# Reading the interface of a minibinder for a bacterial sugar epimerase

The target is dTDP-4-dehydrorhamnose 3,5-epimerase, a bacterial enzyme of rhamnose biosynthesis. The site spans several strands and neighboring loops, where nonpolar side chains lie among charged ones.

Target sequence: MDRELIEGVLVKELRIYPDARGYLMEILRDDDFGFFGEDAPFGQAYVTCVYPGVVKAWHAHRAQADRFTCVGGTARLVLYDGRPGSPTHGSVNQFVLGNLCPRLVLIPAGVQHGFTALGPEPALVLNIPTQSYDSLHPDEQRLDPRDNDIPFDWNRVDG

Starting 80-residue binder: SEDAELLAQARSVSDLMDLMVEITGGADAARVIAAFAARLAEFLAENPDFDPGSDEDEEVLHEEMEPQAEAVLEAWRRRR

Backbone model:
């Protein structure tokens, strides 16, 4: 599929190595062009557990890029480009993430994003941002999941 | 069908799942994805030497799973 990605978003297909005991999923390498380097260093790594029916949105960062994947369950990741002057301003991208759709998505600074679980199990969403969290100077902007101008409805129901 | 035409644009199973979520949206997306994942798991169980990380195997998987995605969406539309 040749859909238009939001400017600066990168998607990497992840390799899964199965065996009789389970599998190994490689996520980020120091030689992953565009995903890691001087302009995209390691900041920290954390997992967010999202229970079914919960939406965690909308978040954006002023300077930090995020690198998201799902390591348990299945997640719906949604991006919105609200950056002034972006060639993809107003675009929405959606991704299914999980071991059946093993991908790492780089989300540049300024791009709004959120996620929810798509199954009966919780989704374990791993983030490897390019900066560590600074509690004295947080680099996060938030919009209410529903009360906003973003053209995406987390609870769209046919009417 | 229109769903079949959209699904034909997919180049991978990941694309198929993204399209299914975009087509269904809302609360139904979880149910549609769960139904598709069950069919995918069945295929993988019947083909234990399959390597989903291989480009050649992914193309075969995509070709096998495209009609399954269509069938799941058709069933979803009938139940609405």
């Amino acid at each position: 599929m040749d859909r238009e990605l939001i400017e600066g978003v990168l998607v990497k297909e992840l390799r899964i190595y199965p065996d009789a005991r389970g599998y190994l999923m490689e996520i980020l390498r120091d030689d992953d062009f565009g995903f890691f380097g001087e302009d995209a260093p390691f900041g920290q790594a954390y997992v967010t557990c999202v229970y079914p029916g919960v939406v965690k949105a909308w978040h954006a960062h002023r300077a930090q890029a995020d690198r998201f994947t799902c390591v348990g369950g299945t997640a719906r990741l949604v991006l919105y480009d609200g950056r002034p002057g972006s060639p993809t301003h107003g675009s929405v991208n959606q991704f299914v993430l999980g071991n059946l759709c093993p991908r790492l998505v780089l989300i540049p600074a300024g791009v709004q994003h959120g996620f929810t679980a798509l199954g009966p199990e919780p989704a374990l969403v791993l983030n490897i941002p390019t900066q560590s969290y600074d509690s004295l100077h947080p680099d996060e902007q938030r919009l209410d999941p529903r009360d906003n101008d973003i053209p995406f409805d987390w609870n769209r129901v046919d009417g | 069908s229109e769903d079949a035409e959209l699904l034909a644009q997919a180049r991978s199973v990941s694309d198929l799942m993204d399209l299914m979520v975009e087509i269904t949206g809302g609360a139904d997306a979880a149910r549609v994805i769960a139904a598709f994942a069950a069919r995918l798991a069945e295929f993988l169980a019947e083909n234990p030497d399959f390597d989903p990380g291989s480009d050649e195997d992914e193309e075969v998987l995509h070709e096998e799973m495209e009609p399954q995605a269509e069938a799941v969406l058709e069933a979803w539309r009938r139940r609405r």

At the start, binder helix 2 lays M17 and V21 against target V96, while its D18 pairs with target R3 and R103. Helix 3 reaches target L100 and L118. All structures and outcomes here are computed, not measured. Each mutant is built on the best design so far, called the baseline.

## 1. D15E+A37E

Binder D15, in helix 2, touches target M1 and hydrogen-bonds to its backbone, while A37, in helix 3, grazes target L100. Is the D15E+A37E mutant predicted to bind worse than the starting design?

No, better, and it becomes the baseline. E15 only brushes target R103, but E37 hydrogen-bonds to target T74 and rests against L100. Binder D18 and E22 add contacts with target F95 and R156, respectively. The longer reach at position 37 may explain the gain, though neither mutation is tested alone.

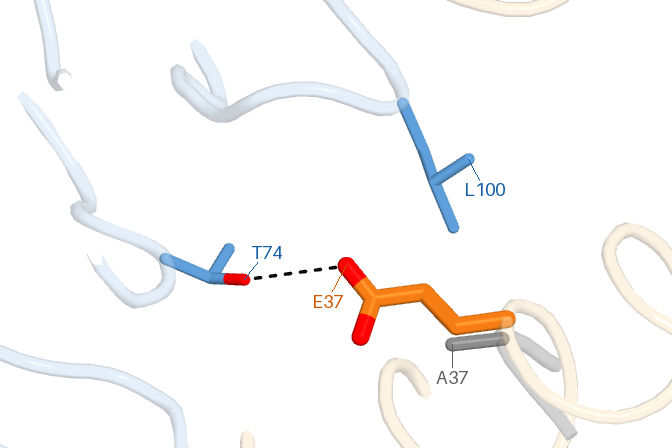
A37E beside target T74 and L100, with the old side chain gray, the new one orange and target residues blue. The close-ups each come from a single predicted structure, whose polar contacts are dashed; a bond that most other predictions lack is treated as absent in the text.

## 2. A29M+E37R+R80V

Binder A29, in helix 3, skims target L118, E37 engages target T74 and L100, and terminal R80 forms a salt bridge with target D158. Where does A29M+E37R+R80V stand relative to the baseline?

Far behind in predicted binding, with no reliable placement on the target. Reversing the charge at 37 or removing the salt bridge could be responsible.

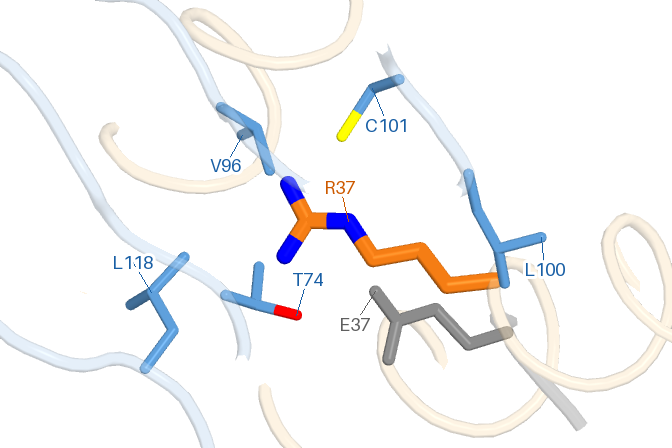
E37R laid onto the baseline's pose, near target T74, V96 and L100.

## 3. S14N+E22D

In binder helix 2, S14 sits against target C101 and R103, and E22 pairs with target R3 while contacting Q94 and R156. What is the predicted effect of S14N+E22D on binding?

Strongly negative, and no dependable complex emerges. Asparagine may crowd serine's space, and the shorter aspartate may fail to reach target R3.

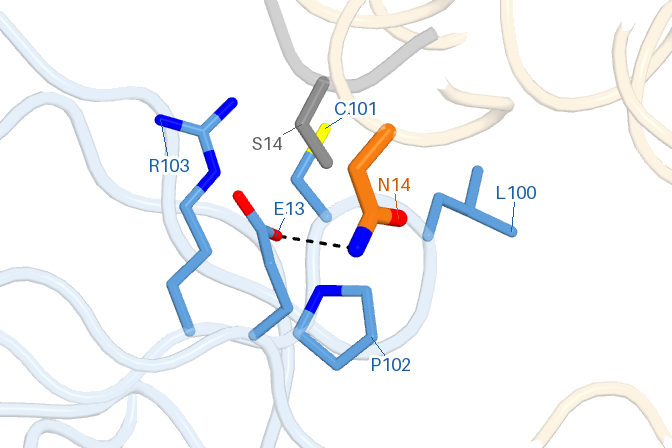
S14N among target E13, C101, P102 and R103.

## 4. L19W+T24N

Also in helix 2, binder L19 leans on target M1, and T24 grazes target R156 and D158. If the baseline acquires L19W+T24N, which way does binding move?

Sharply downward, the prediction says, leaving the binder's position uncertain. Tryptophan may be too bulky here, and asparagine is generally a poor helix former.

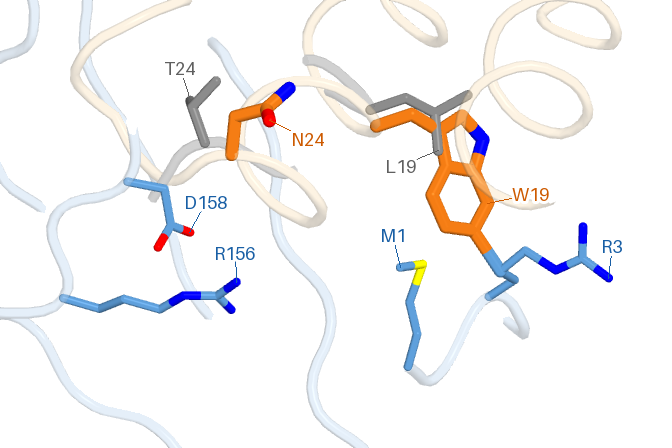
L19W+T24N with target M1, R3, R156 and D158.

## 5. E15A+E22N+E37W

Binder E15 brushes target R103, E22 pairs with target R3, and E37 hydrogen-bonds to target T74. Does E15A+E22N+E37W leave binding unchanged?

No, predicted binding falls steeply, and the mutant cannot be placed reliably. Removing three acidic groups probably suits this arginine-bearing surface poorly, though their separate roles are unresolved.

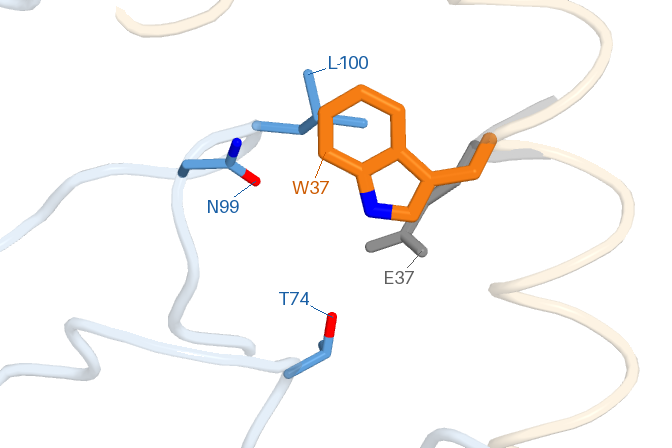
E37W laid onto the baseline's pose, beside target T74, N99 and L100.

## 6. I23L+G26S+A27G

Binder I23, in helix 2, and A27, in the following loop, lightly touch target R156, with which G26 shares a backbone hydrogen bond. Does I23L+G26S+A27G weaken or strengthen the grip?

It greatly weakens the predicted grip, and no trustworthy arrangement remains. Glycine permits unusual backbone angles, so moving it along by one position may distort the turn.

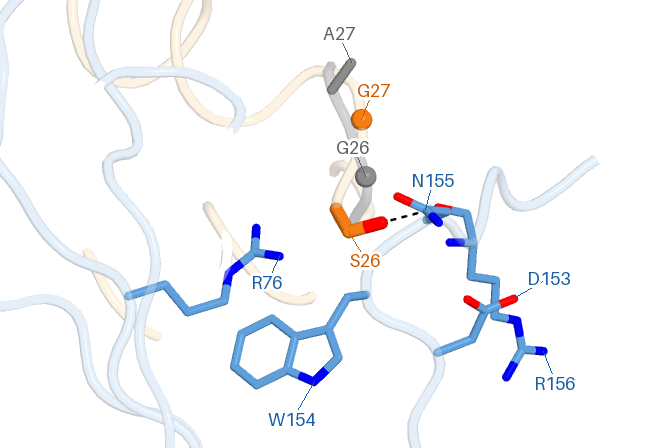
G26S+A27G near target R76, W154, N155 and R156.

## 7. E58R

Binder E58, in helix 4, has no lasting contact with the target. Is the E58R mutant predicted to bind worse than the baseline?

No, better, and E58R is carried forward. R58 has no lasting contact either. Elsewhere, binder Q9 gains a backbone hydrogen bond with target M1 and P52 meets target P18, while the hydrogen bonds to target R156 disappear. Direct contacts do not explain the gain; longer-range electrostatics might.

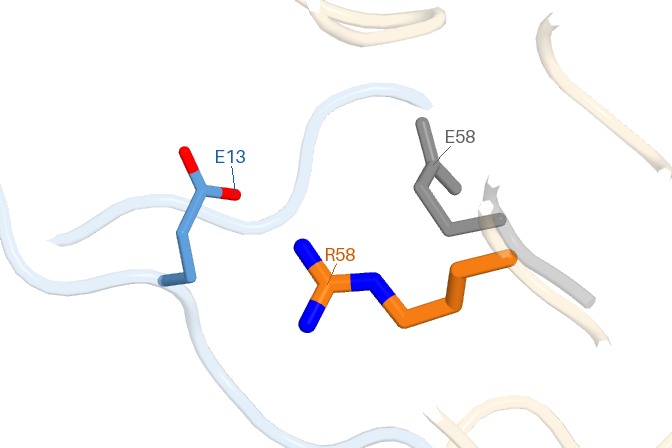
E58R shown with target E13.

## 8. R11V+V21L+E37K

Binder loop residue R11 skims target M1, V21 in helix 2 nestles against target R76 and V96, and E37 engages target T74 and L100. Where does R11V+V21L+E37K stand against the baseline?

Far behind in computed binding, without a credible bound structure. Leucine may overfill valine's space, and lysine cannot accept a hydrogen bond as glutamate can.

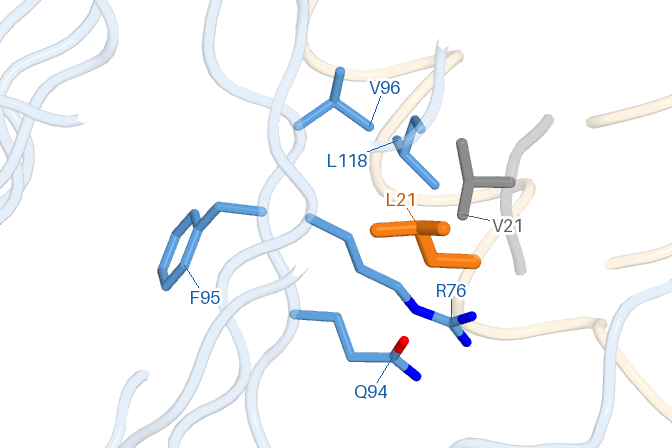
V21L among target R76, Q94, V96 and L118.

## 9. R11W

Binder R11 makes only glancing contact with target M1. What effect does R11W alone have on predicted binding?

A strongly negative one, with the docking left uncertain. So slight a contact does not explain the loss. The loop may need arginine's charge or tolerate a large ring poorly.

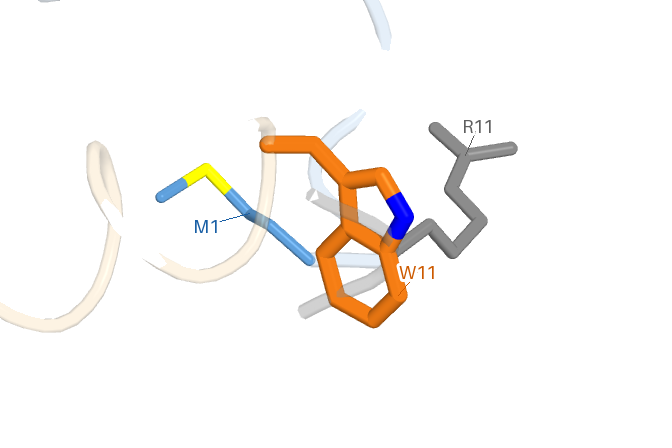
R11W laid onto the baseline's pose, near target M1.

## 10. V21W+P52V

Binder V21 contacts target R76 and V96, while loop residue P52 lies against target I16 and P18. Which way would V21W+P52V move binding?

Far downward, by prediction, and no convincing complex forms. Both mutants that enlarge V21 fare badly, suggesting limited room, but both carry other mutations too.

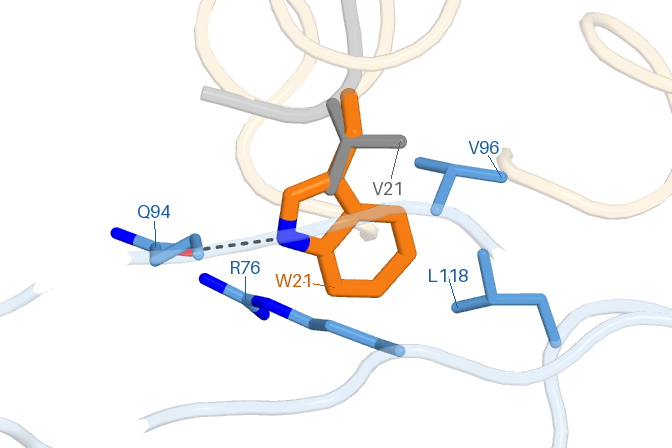
V21W among target R76, Q94, V96 and L118.

## 11. M17V+I23T+A30S

In binder helix 2, M17 covers target V96 and C101, and I23 now has no persistent partner. A30, in helix 3, meets target L118. Does M17V+I23T+A30S leave binding unchanged?

No, modelled binding drops greatly, and the binder shifts. V17 touches target V96, L100 and C101, T23 grazes target D158, and S30 moves to target G119. Binder E37 loses its bond to target T74, and P52 leaves target P18. Shorter or more polar side chains may seat the helices less well.

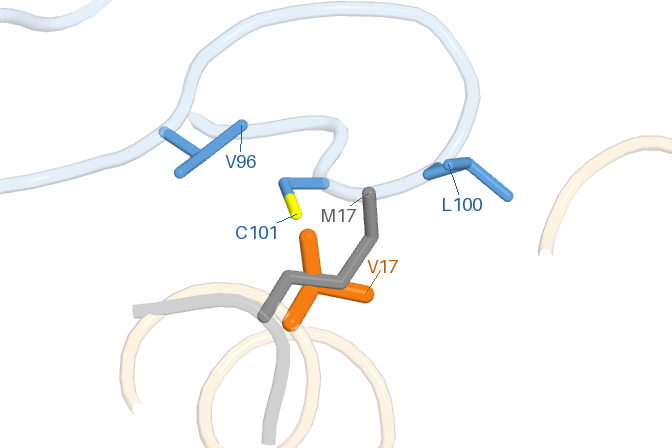
M17V beside target V96, L100 and C101.

## 12. A41R+P52R

Binder A41, in helix 3, makes no stable contact, while P52 rests on target I16 and P18. Does A41R+P52R weaken or strengthen the grip?

It strengthens the predicted grip, and both mutations join the baseline. R41 lies against target L100, while R52 keeps target I16 and hydrogen-bonds to the backbone of N99 and L100. Arginine plausibly suits this loop because its long stem can pack while its tip donates hydrogen bonds to carbonyls. Either mutation could supply the gain.

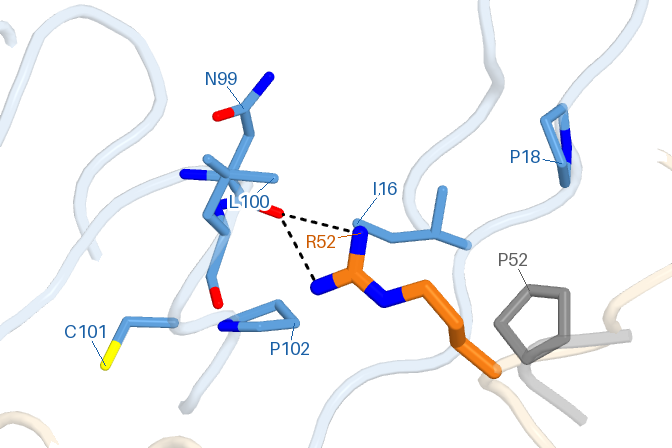
P52R with target I16, P18, N99 and L100.

## 13. T24A

Binder T24, late in helix 2, just reaches target D158. Where does T24A stand relative to the baseline?

About level in predicted binding, so T24 stays. Alanine makes the same faint contact, suggesting that threonine's hydroxyl contributes little.

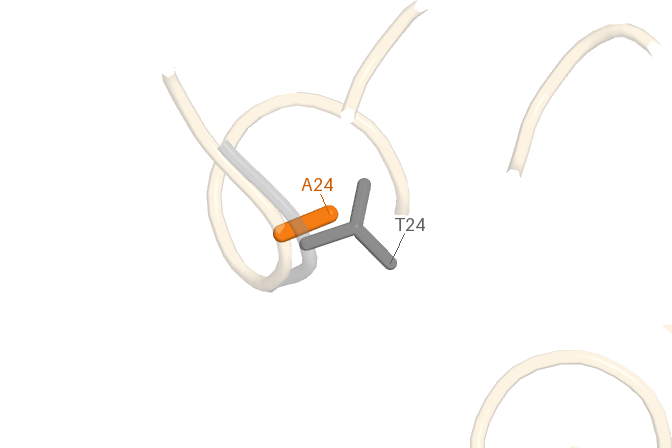
T24A, with no target residue close enough to draw.

## 14. L40V

Binder L40, in helix 3, presses against target L100. What is the predicted effect of L40V on binding?

Neutral, and the baseline stays. V40 still meets target L100, and binder E22 adds a contact with target M1. A smaller nonpolar side chain seems sufficient here.

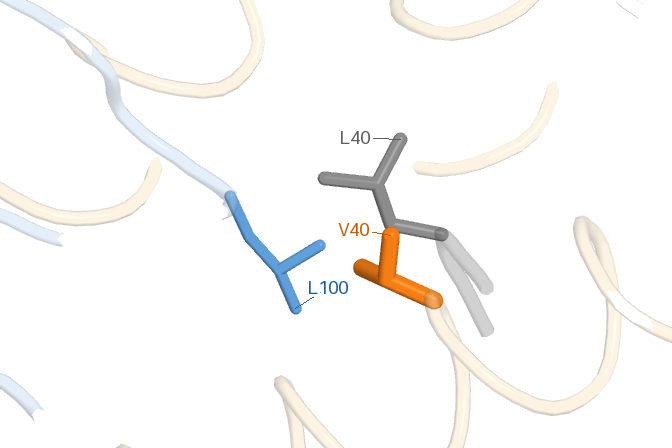
L40V beside target L100.

## 15. L6R+I23R

Neither binder L6, in helix 1, nor I23, in helix 2, touches the target consistently. If the baseline acquires L6R+I23R, which way does binding move?

Downward, according to the prediction. Neither arginine finds a steady partner. Binder V21 and A29 take up target L118, A30 slides to target G119, and E37 loses its bond to target T74. The new charges may disturb the binder's own packing and so alter the interface indirectly.

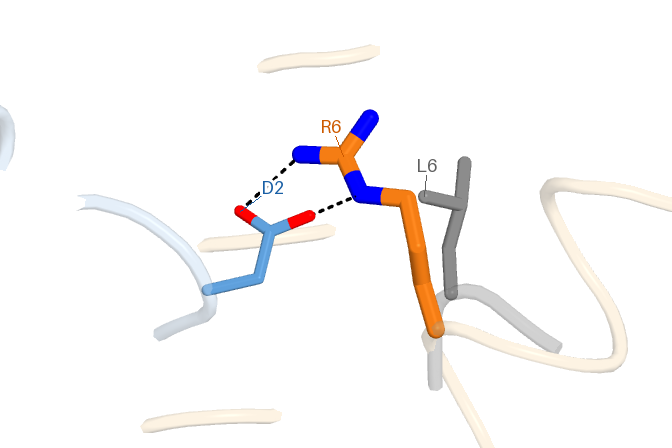
L6R shown with target D2.

## 16. L6I+S12N+L40V

Binder L6 has no regular target partner, loop residue S12 brushes target E13, and L40 contacts target L100. Does L6I+S12N+L40V leave binding unchanged?

No, predicted binding rises, and all three mutations are kept. N12 hydrogen-bonds to target E13, V40 retains target L100, and I6 remains without a partner. Binder G53 loses a backbone hydrogen bond to target R15. Since L40V alone is neutral, asparagine's longer reach is a plausible cause, though L6I may contribute.

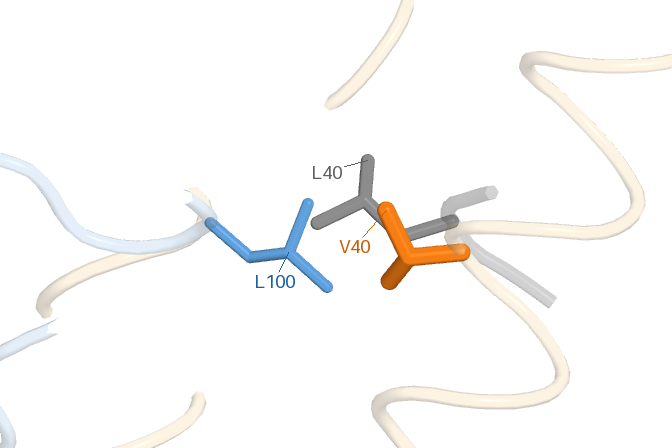
L40V, one of this mutant's mutations, beside target L100.

## 17. G26W+G53M

The binder's loop glycines G26 and G53 lightly touch target R76 and I16, respectively. Does G26W+G53M weaken or strengthen the grip?

It weakens the modelled grip greatly. Yet W26 settles against target F152, M53 against target I16, and binder M17 gains target L100. These added contacts do not explain the loss, which may reflect loops that need glycine's flexibility.

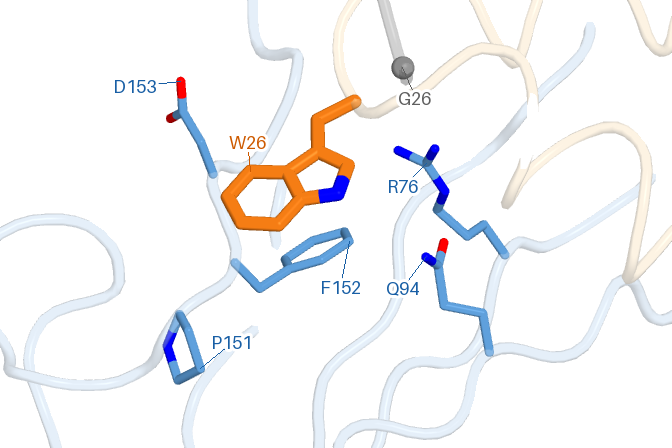
G26W near target R76, Q94 and F152.

## 18. E22Q+R52E

Binder E22 forms a salt bridge with target R3, and R52 hydrogen-bonds to the backbone of target N99. Is the E22Q+R52E mutant predicted to bind worse than the baseline?

Yes, worse, so the baseline stands. Q22 rests against target Q94, E52 only skims target I16 and P18, and binder N12 loses its bond to target E13. Chemistry offers a likely reason: glutamine cannot form a salt bridge, and glutamate cannot donate a hydrogen bond to a carbonyl.

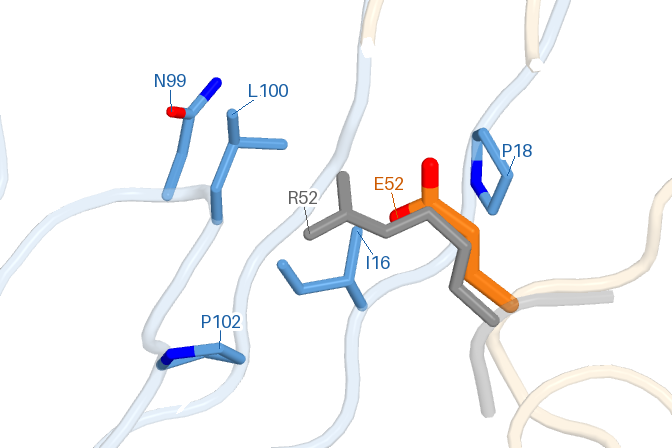
R52E with target I16, P18, N99 and L100.

## The final design and what the target favors

The best design is mutant 16, which carries L6I+S12N+D15E+A37E+L40V+A41R+P52R+E58R and is predicted to bind far better than the start.

Final sequence: SEDAEILAQARNVSELMDLMVEITGGADAARVIAAFEARVREFLAENPDFDRGSDEDREVLHEEMEPQAEAVLEAWRRRR

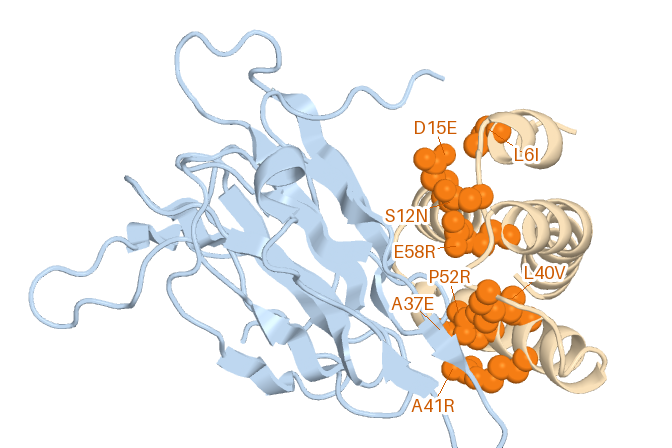
The whole final complex, with the target pale blue, the binder pale orange and side chains that differ from the start as orange spheres.

The predictions favor a closely fitted center on binder helix 2: small S14 against target C101 and R103, flexible, nonpolar M17 over target V96 and C101, and compact V21 against target R76 and V96. Acidic side chains complete this face, with D18 pairing with target R103 and E22 with target R3.

On helix 3, they favor small A30 at target L118, a hydrogen-bond acceptor such as E37 at target T74, and packing around target L100 from R41 and either leucine or valine at 40. At the edges, they favor hydrogen-bond donors: N12 for target E13 and R52 for the backbone of target N99. Arginine at 58 helps without steady contact.

The predictions disfavor tryptophan at binder position 11, extra bulk at 14, 19 or 21, loss of glutamate at 22 or 37, arginine at 6 and 23, and replacement of the loop glycines at 26 and 53. Most of these preferences come from combined mutations, so they are less certain for any single position.